Side-chain swaps in a minibinder against a DUF2173 family protein

Target, a DUF2173 family protein from unclassified Guyparkeria (possibly one domain of it): MSDLKTLSSMPGTVAAFQFDEEGRFEDAVITDDVVIDRDTLDLLGHLCVANMAIGAMQARGWEGMSDVKGFYPVQGFTFVGLDWSAVSRGHQGVVLSNDKADFDAAYKALAG

Starting binder, 77 residues: MRRRRFKVRLHPWNDDNRIMIEITDEDDDDDDTTIYIEWHAKDPVSSLSEESAEKLESSVDADAVEAIFELLFDILR

Folding the sequences together gives this model.
Amino acid sequence: MSDLKTLSSMPGTVAAFQFDEEGRFEDAVITDDVVIDRDTLDLLGHLCVANMAIGAMQARGWEGMSDVKGFYPVQGFTFVGLDWSAVSRGHQGVVLSNDKADFDAAYKALAG
Amino acid sequence: MRRRRFKVRLHPWNDDNRIMIEITDEDDDDDDTTIYIEWHAKDPVSSLSEESAEKLESSVDADAVEAIFELLFDILR
């Protein structure tokens, strides 16, 4: 697990957050509380867990129907919206402003 | 409200460890906006033919992806 303060220092970071195995909020460093708050991060944590489960299911299915390996395990994800994005890995995530974000750097930083 | 339609793309030439699902509004006349979900595998996925990629793309559970995407989009925009 990476340090939330270090994660929050990356360009464009609105929040760095941490959640438990079910997606329940544990901790965050929020740099722009007009954009996002703790209640929203709790919902987001649950969605991170749900999205990982969907990705894992698809990855296993793909390996079962093809002779290509490497889809499973799914390690994390990136969601890109219109203005805001989220990158998640393990039990941590970051919310980023699209105009400043470096998604590859964010994903790498979450590796710890 | 109109339901978004998904256009699914794998990146068969991408030797990164990524699985990309690109979301496009099929009724939209402006197609320069890209919103998406990308899952990251632990190891690089190599040597995926275009034919295999199309088969895998057609097997995606669109209802599940649409549901989770809409929830994420409602929160993050």

The site centred on a target strand running from Q75 to V80, which paired with the binder's third strand. Target helical residues L43, L44, L47 and I54 lay under the binder's second helix, while target W62, M65 and F71 met its first helix and neighbouring loops and strands. Target D104 faced the binder's second strand. All structures and effects described here were computed, with no experimental measurement. Each mutant was compared with its parent, the best design up to that point.

1. Y36→S, I37→R and K42→P altered binder residues that had touched target V80, F79 and P73, respectively, with Y36 and K42 making backbone hydrogen bonds. Predicted affinity fell sharply, and no reliable pose emerged. Burying arginine against F79, or losing a backbone NH to proline, could each have been costly.

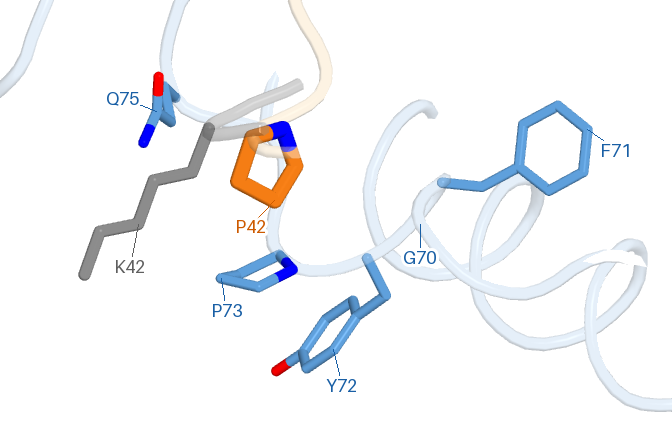
K42→P near target F71, P73 and Q75, with the old side chain gray, the new one orange and target residues blue. These views use one predicted model apiece and draw its polar contacts as dashes; some don't hold up in repeat predictions, and the text doesn't count them.

2. H40→S replaced a histidine that had hydrogen-bonded to target T78 and lain against G76, F77 and Y107. L71→I and L72→I changed leucines on target L47, the latter also on F79. The mutant lost predicted affinity and could not be placed with confidence. Serine probably covered too little surface, and beta-branched isoleucine suits a helix less well than leucine.

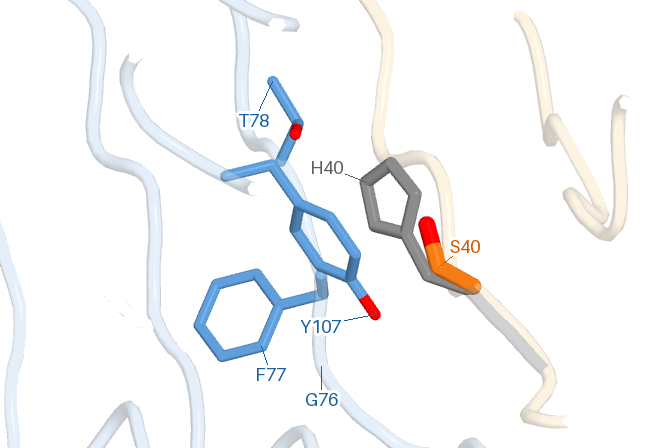
H40→S beside target G76, F77, T78 and Y107.

3. S46→E, S59→P and R77→K came together. S46 had grazed target V68, S59 had hydrogen-bonded to target W62, and R77 had made backbone bonds with target L82 and D83. Predicted affinity held about level, so the parent stayed. P59 traded its hydrogen bond for packing around target Q58, G61, W62 and M65, and K77 kept the D83 bond, suggesting that losses and gains balanced.

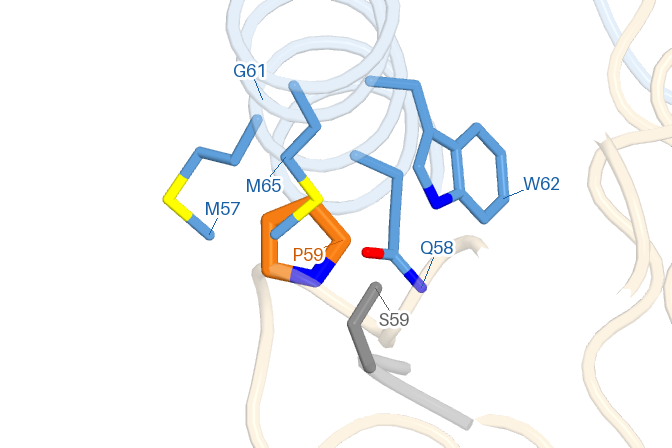
S59→P among target Q58, G61, W62 and M65, with the old binder laid onto the new pose.

4. Y36→L, L48→I and L72→Q replaced side chains resting, in turn, on target V80, on V68, and on L47 and F79. A steep fall in predicted affinity followed, with no dependable model of the complex. A polar amide in the greasy patch under position 72 was a plausible cause, though not separated from the others.

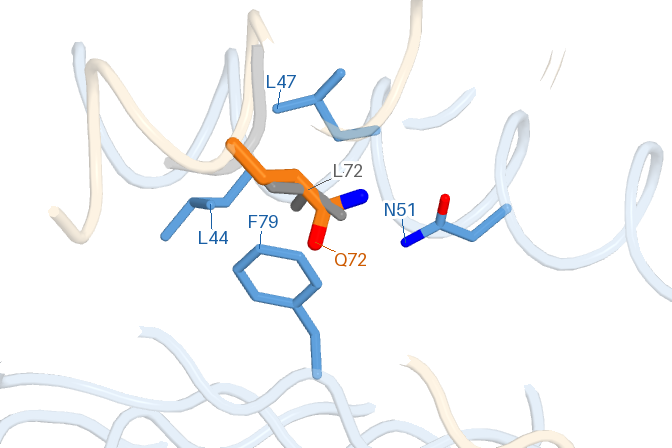
L72→Q near target L44, L47, N51 and F79.

5. W39→F changed a ring that had bonded to the target's N51 backbone and touched G55, V74 and F77. L56→I affected contacts with target W62, M65 and F71, and L76→A those with target L44, F79, A86 and V95. Predicted affinity fell, and the pose became uncertain. Shrinking two buried side chains probably left hydrophobic surface unfilled.

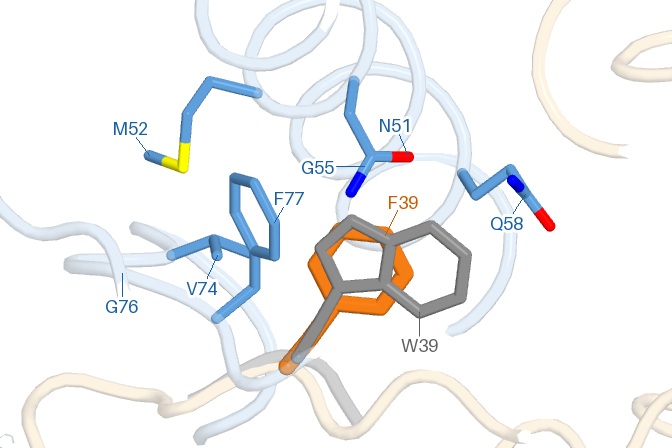
W39→F beside target N51, G55, V74 and F77.

6. I35→F, A41→F and V65→Y enlarged residues that had met, respectively, target G81 and L82, target F71, and the fringe of target I54. Predicted affinity rose, and this mutant became the parent. F35 reached target F79, F41 spread over W62, F71 and V74, and Y65 leaned on I54 while hydrogen-bonding to Q58. The rings probably filled spare room, though their separate shares were unknown.

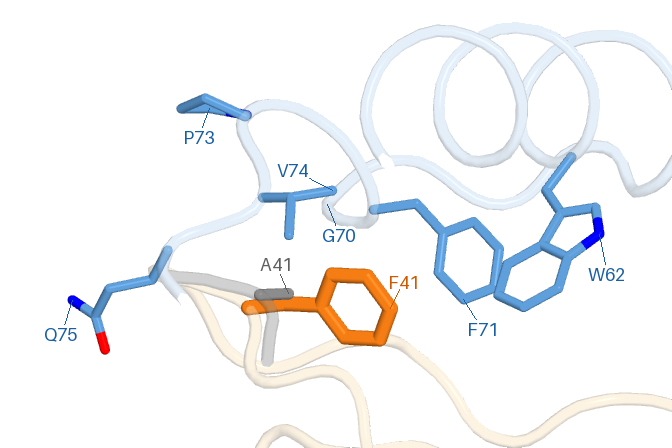
A41→F among target W62, F71 and V74.

7. F41→L, L56→F and L76→Y were combined. F41 and L56 had both touched target W62 and F71, while L76 by now lay along target F79 and W84 to A86. The result was lower predicted affinity. L41 kept only target F71, F56 kept only W62, and Y76 shifted toward G81 and L82. Thinner packing around the target's W62 and F71 rings may explain the loss.

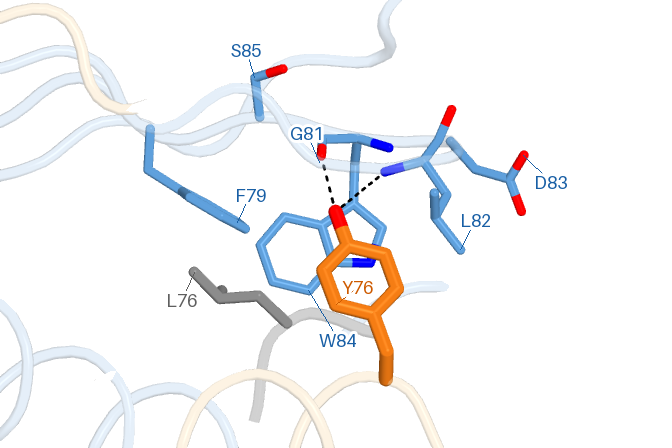
L76→Y near target F79, G81, L82 and W84, with the old binder laid onto the new pose.

8. F35→L, V60→L and L72→W changed residues that had sat, in turn, on target F79, at the edge of Q58 and W62, and on L47 and F79. Predicted affinity climbed, and all three swaps were carried forward. L35 touched target F79, G81 and L82, while L60 stayed marginal. W72 extended across target L44, F79, G81, W84, S85 and A86, suggesting a pocket that leucine had only partly filled.

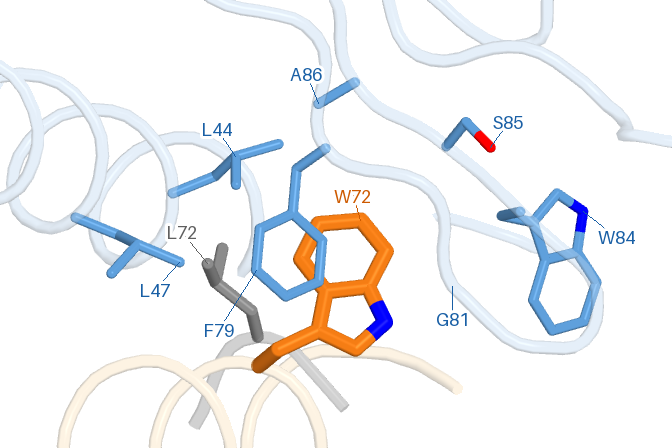
L72→W among target L44, L47, F79, W84 and A86.

9. W13→G removed a binder loop side chain that had no lasting contact with the target. Predicted affinity rose, making this the new parent. G13 made no steady contact either, although binder L48 gained target F71 and binder T33 left target L82. These contacts did not explain the gain; glycine may simply have eased the loop's turn.

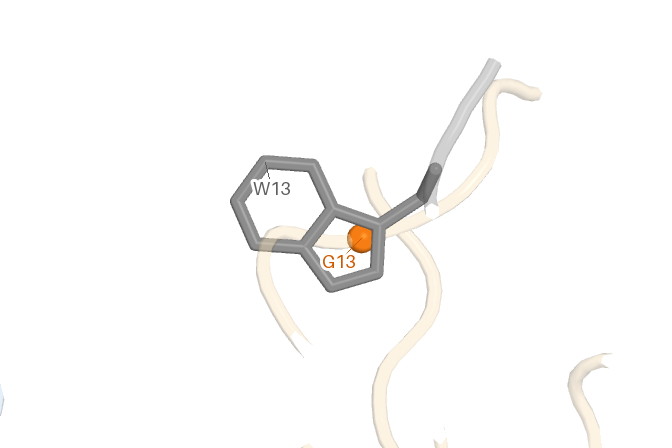
W13→G, with no target residue near enough to draw.

10. I19→L and I21→L altered the binder's second strand, where I19 had touched target W62 and F71 and I21 had brushed W62. W72→M replaced the ring in the pocket between target L44, F79 and W84. Down went predicted affinity. L19 kept its partners, L21 had none, and M72 reached only target L47 and F79, making the emptier pocket a likely cause.

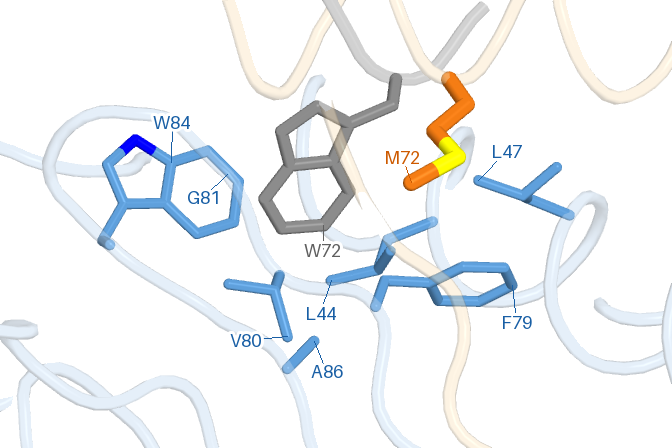
W72→M near target L44, L47, F79 and W84.

11. I37→V, L48→W and Y65→E affected contacts with target F79, with V68 and F71, and with Q58, respectively. Predicted affinity dropped a long way. V37 touched target F77 instead, W48 scarcely met F71, and E65 kept the Q58 hydrogen bond. Lost hydrophobic packing at 37 and 48 seemed likelier to blame than any lost polar bond.

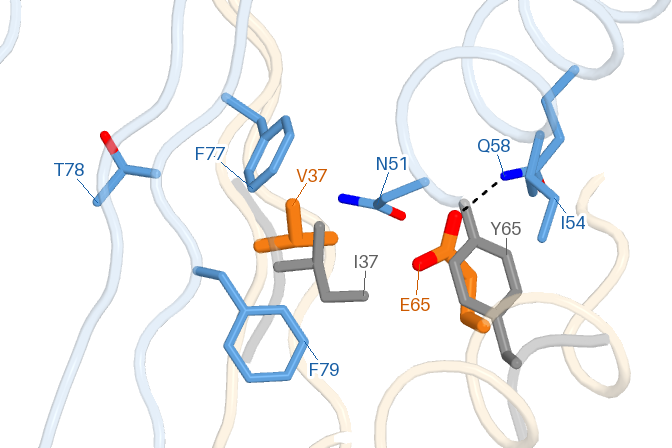
I37→V and Y65→E near target I54, Q58, F77 and F79.

12. R18→N replaced the salt-bridge partner of target D104, F41→K the ring on target F71 and V74, and Y65→V the residue bonded to target Q58. The fall in predicted affinity was large. N18 and V65 had no steady partners, and K41 lay against target G70 and F71. Losing a charge pair and putting a charge on a nonpolar patch could both have contributed.

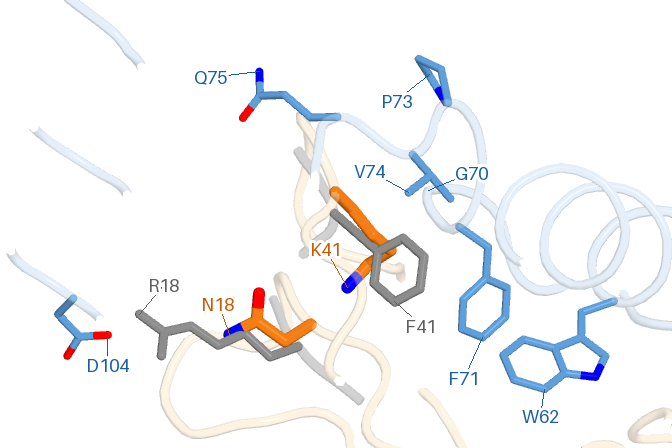
F41→K and R18→N near target F71, V74 and D104.

13. L10→V shortened a residue on target W62, H40→R replaced the ring on target G76, F77 and Y107, and L56→Q changed a contact with target W62, M65 and F71. Predicted affinity declined. R40 formed a salt bridge with target D104 but left F77, V10 lost contact, and Q56 kept only W62. The extra charge pair apparently could not repay the lost packing.

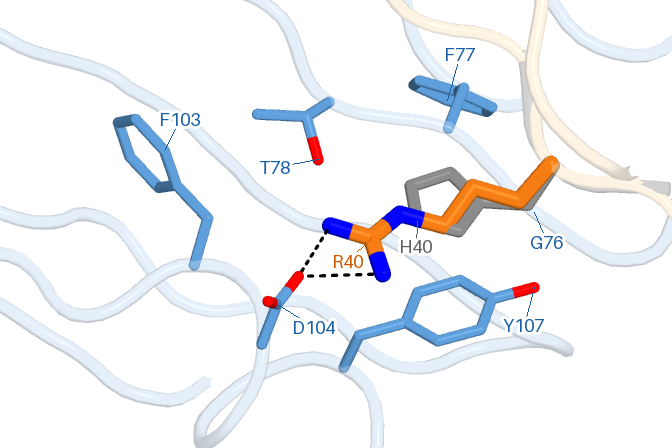
H40→R beside target F77, D104 and Y107.

14. W72→M, this time alone, replaced the ring spanning target L44, L47, F79, G81 and W84 to A86. The swap lowered predicted affinity. M72 retained target L44, L47 and F79 but missed the rest, and binder I68 slipped off target L47 and N51. Hydrophobicity alone seemed insufficient here; the pocket appeared to reward the breadth of an indole.

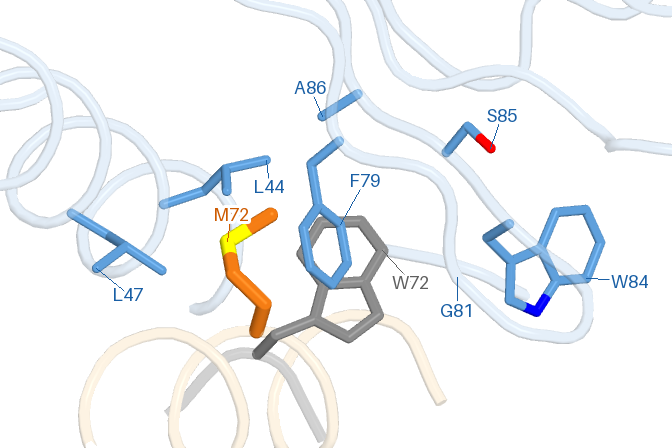
W72→M among target L44, L47, F79, W84 and A86.

15. I19→L changed a contact with target W62 and F71, while D43→Q and K55→L changed residues that had only skimmed target G70 and M65, respectively. Predicted affinity scarcely moved, and the parent was retained. L19 kept both partners, Q43 settled on G70 and L55 on M65. These added contacts at the rim were probably worth little.

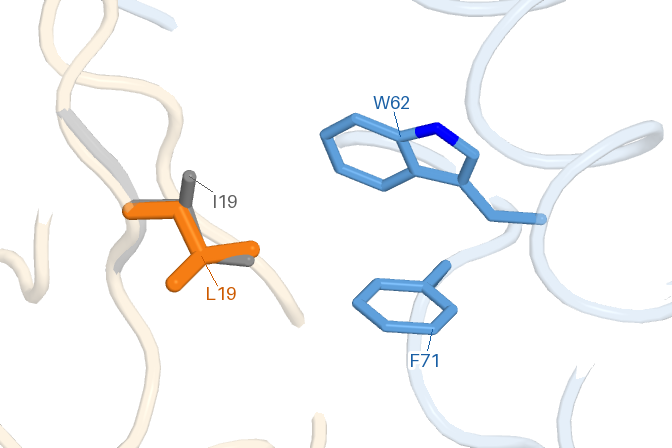
I19→L beside target W62 and F71.

16. D15→P altered a binder loop residue without a steady target partner. Predicted affinity fell. P15 also stayed clear of the target, and the only new contact was binder T33 on target L82. The interface offered no explanation, although proline may have strained the loop.

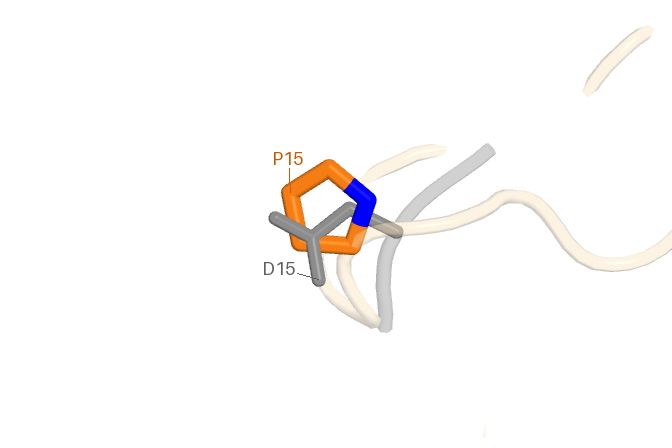
D15→P, with no target residue within drawing range.

17. L71→G stripped a side chain from the binder's second helix, where it had rested on target L47. Predicted affinity was essentially unchanged, and the swap was not kept. G71 hardly reached L47, and binder R77 lost a salt bridge to target D83, while binder T33 and L35 gained target L82. The leucine's contact was apparently dispensable or compensated.

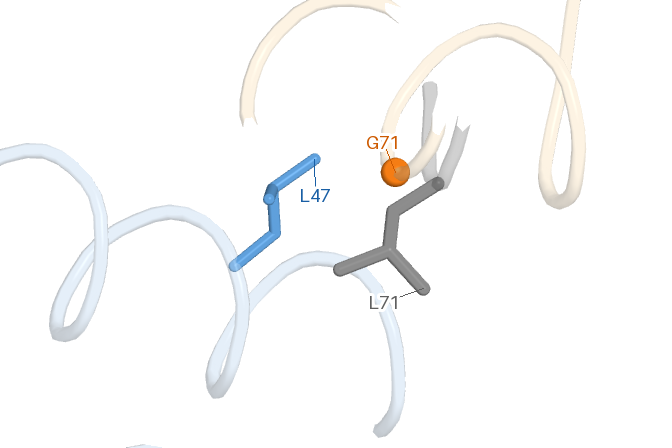
L71→G next to target L47.

18. R18→W, on its own, replaced the arginine paired with target D104. Predicted affinity plunged. W18 found no steady partner, binder L10 left target W62, and binder L35 and I37 left target F79. The salt bridge probably helped to seat the whole binder, a role an uncharged ring could not fill.

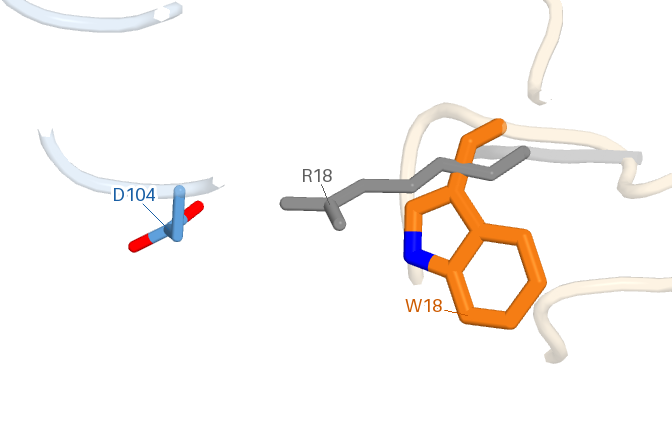
R18→W near target D104.

19. R18→L, D43→S and L48→R changed the partner of target D104, a glancing contact with target G70, and the leucine on target V68 and F71. Again predicted affinity fell heavily. L18 and R48 had no steady contacts, and S43 remained marginal. Every replacement of R18 had now accompanied a large predicted loss, pointing to the salt bridge, though arginine at 48 may have added to it.

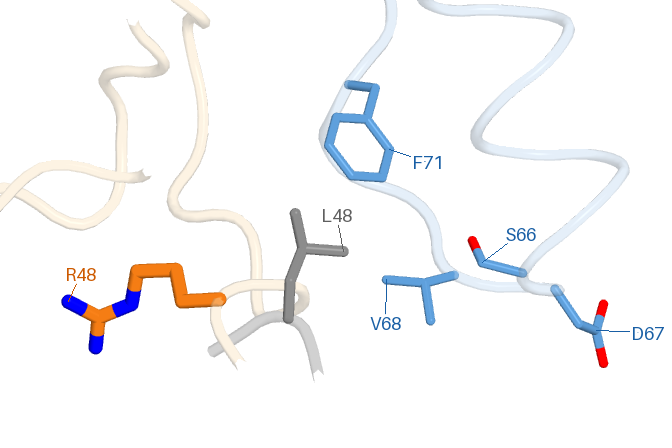
L48→R near target S66, D67, V68 and F71.

The best design overall was mutant 9, with a confidently modelled interface and far higher predicted affinity than the start. It carried W13→G, I35→L, A41→F, V60→L, V65→Y and L72→W.

Final sequence: MRRRRFKVRLHPGNDDNRIMIEITDEDDDDDDTTLYIEWHFKDPVSSLSEESAEKLESSLDADAYEAIFELWFDILR

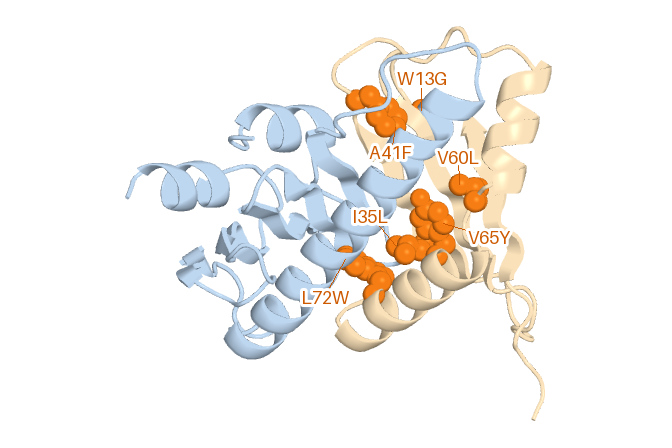
The whole final complex, with the target pale blue, the binder pale orange and side chains that differ from the start as orange spheres.

Against this target, the predictions favored a binder strand paired through residues 36, 38 and 40 with the target's Q75 to V80 strand, anchored by two side chains. One was arginine at binder 18, opposite target D104. The other was tryptophan at binder 72, filling the pocket of target L44, L47, F79, W84 and A86. Single swaps supported both.

With less certainty, since these swaps came in groups, they favored rings at binder 39, 40 and 41 over target F77, Y107, V74 and F71, and tyrosine at 65 by target Q58. Aliphatic side chains suited binder 37 on target F79, 48 on V68 and F71, and 10, 19 and 56 around W62. Glycine was preferred to tryptophan at binder 13, while 43, 46, 55, 59 and 71 appeared tolerant. The predictions argued against an uncharged residue at 18, a smaller one at 72, proline at 15, and polar or charged side chains on the target's hydrophobic patches.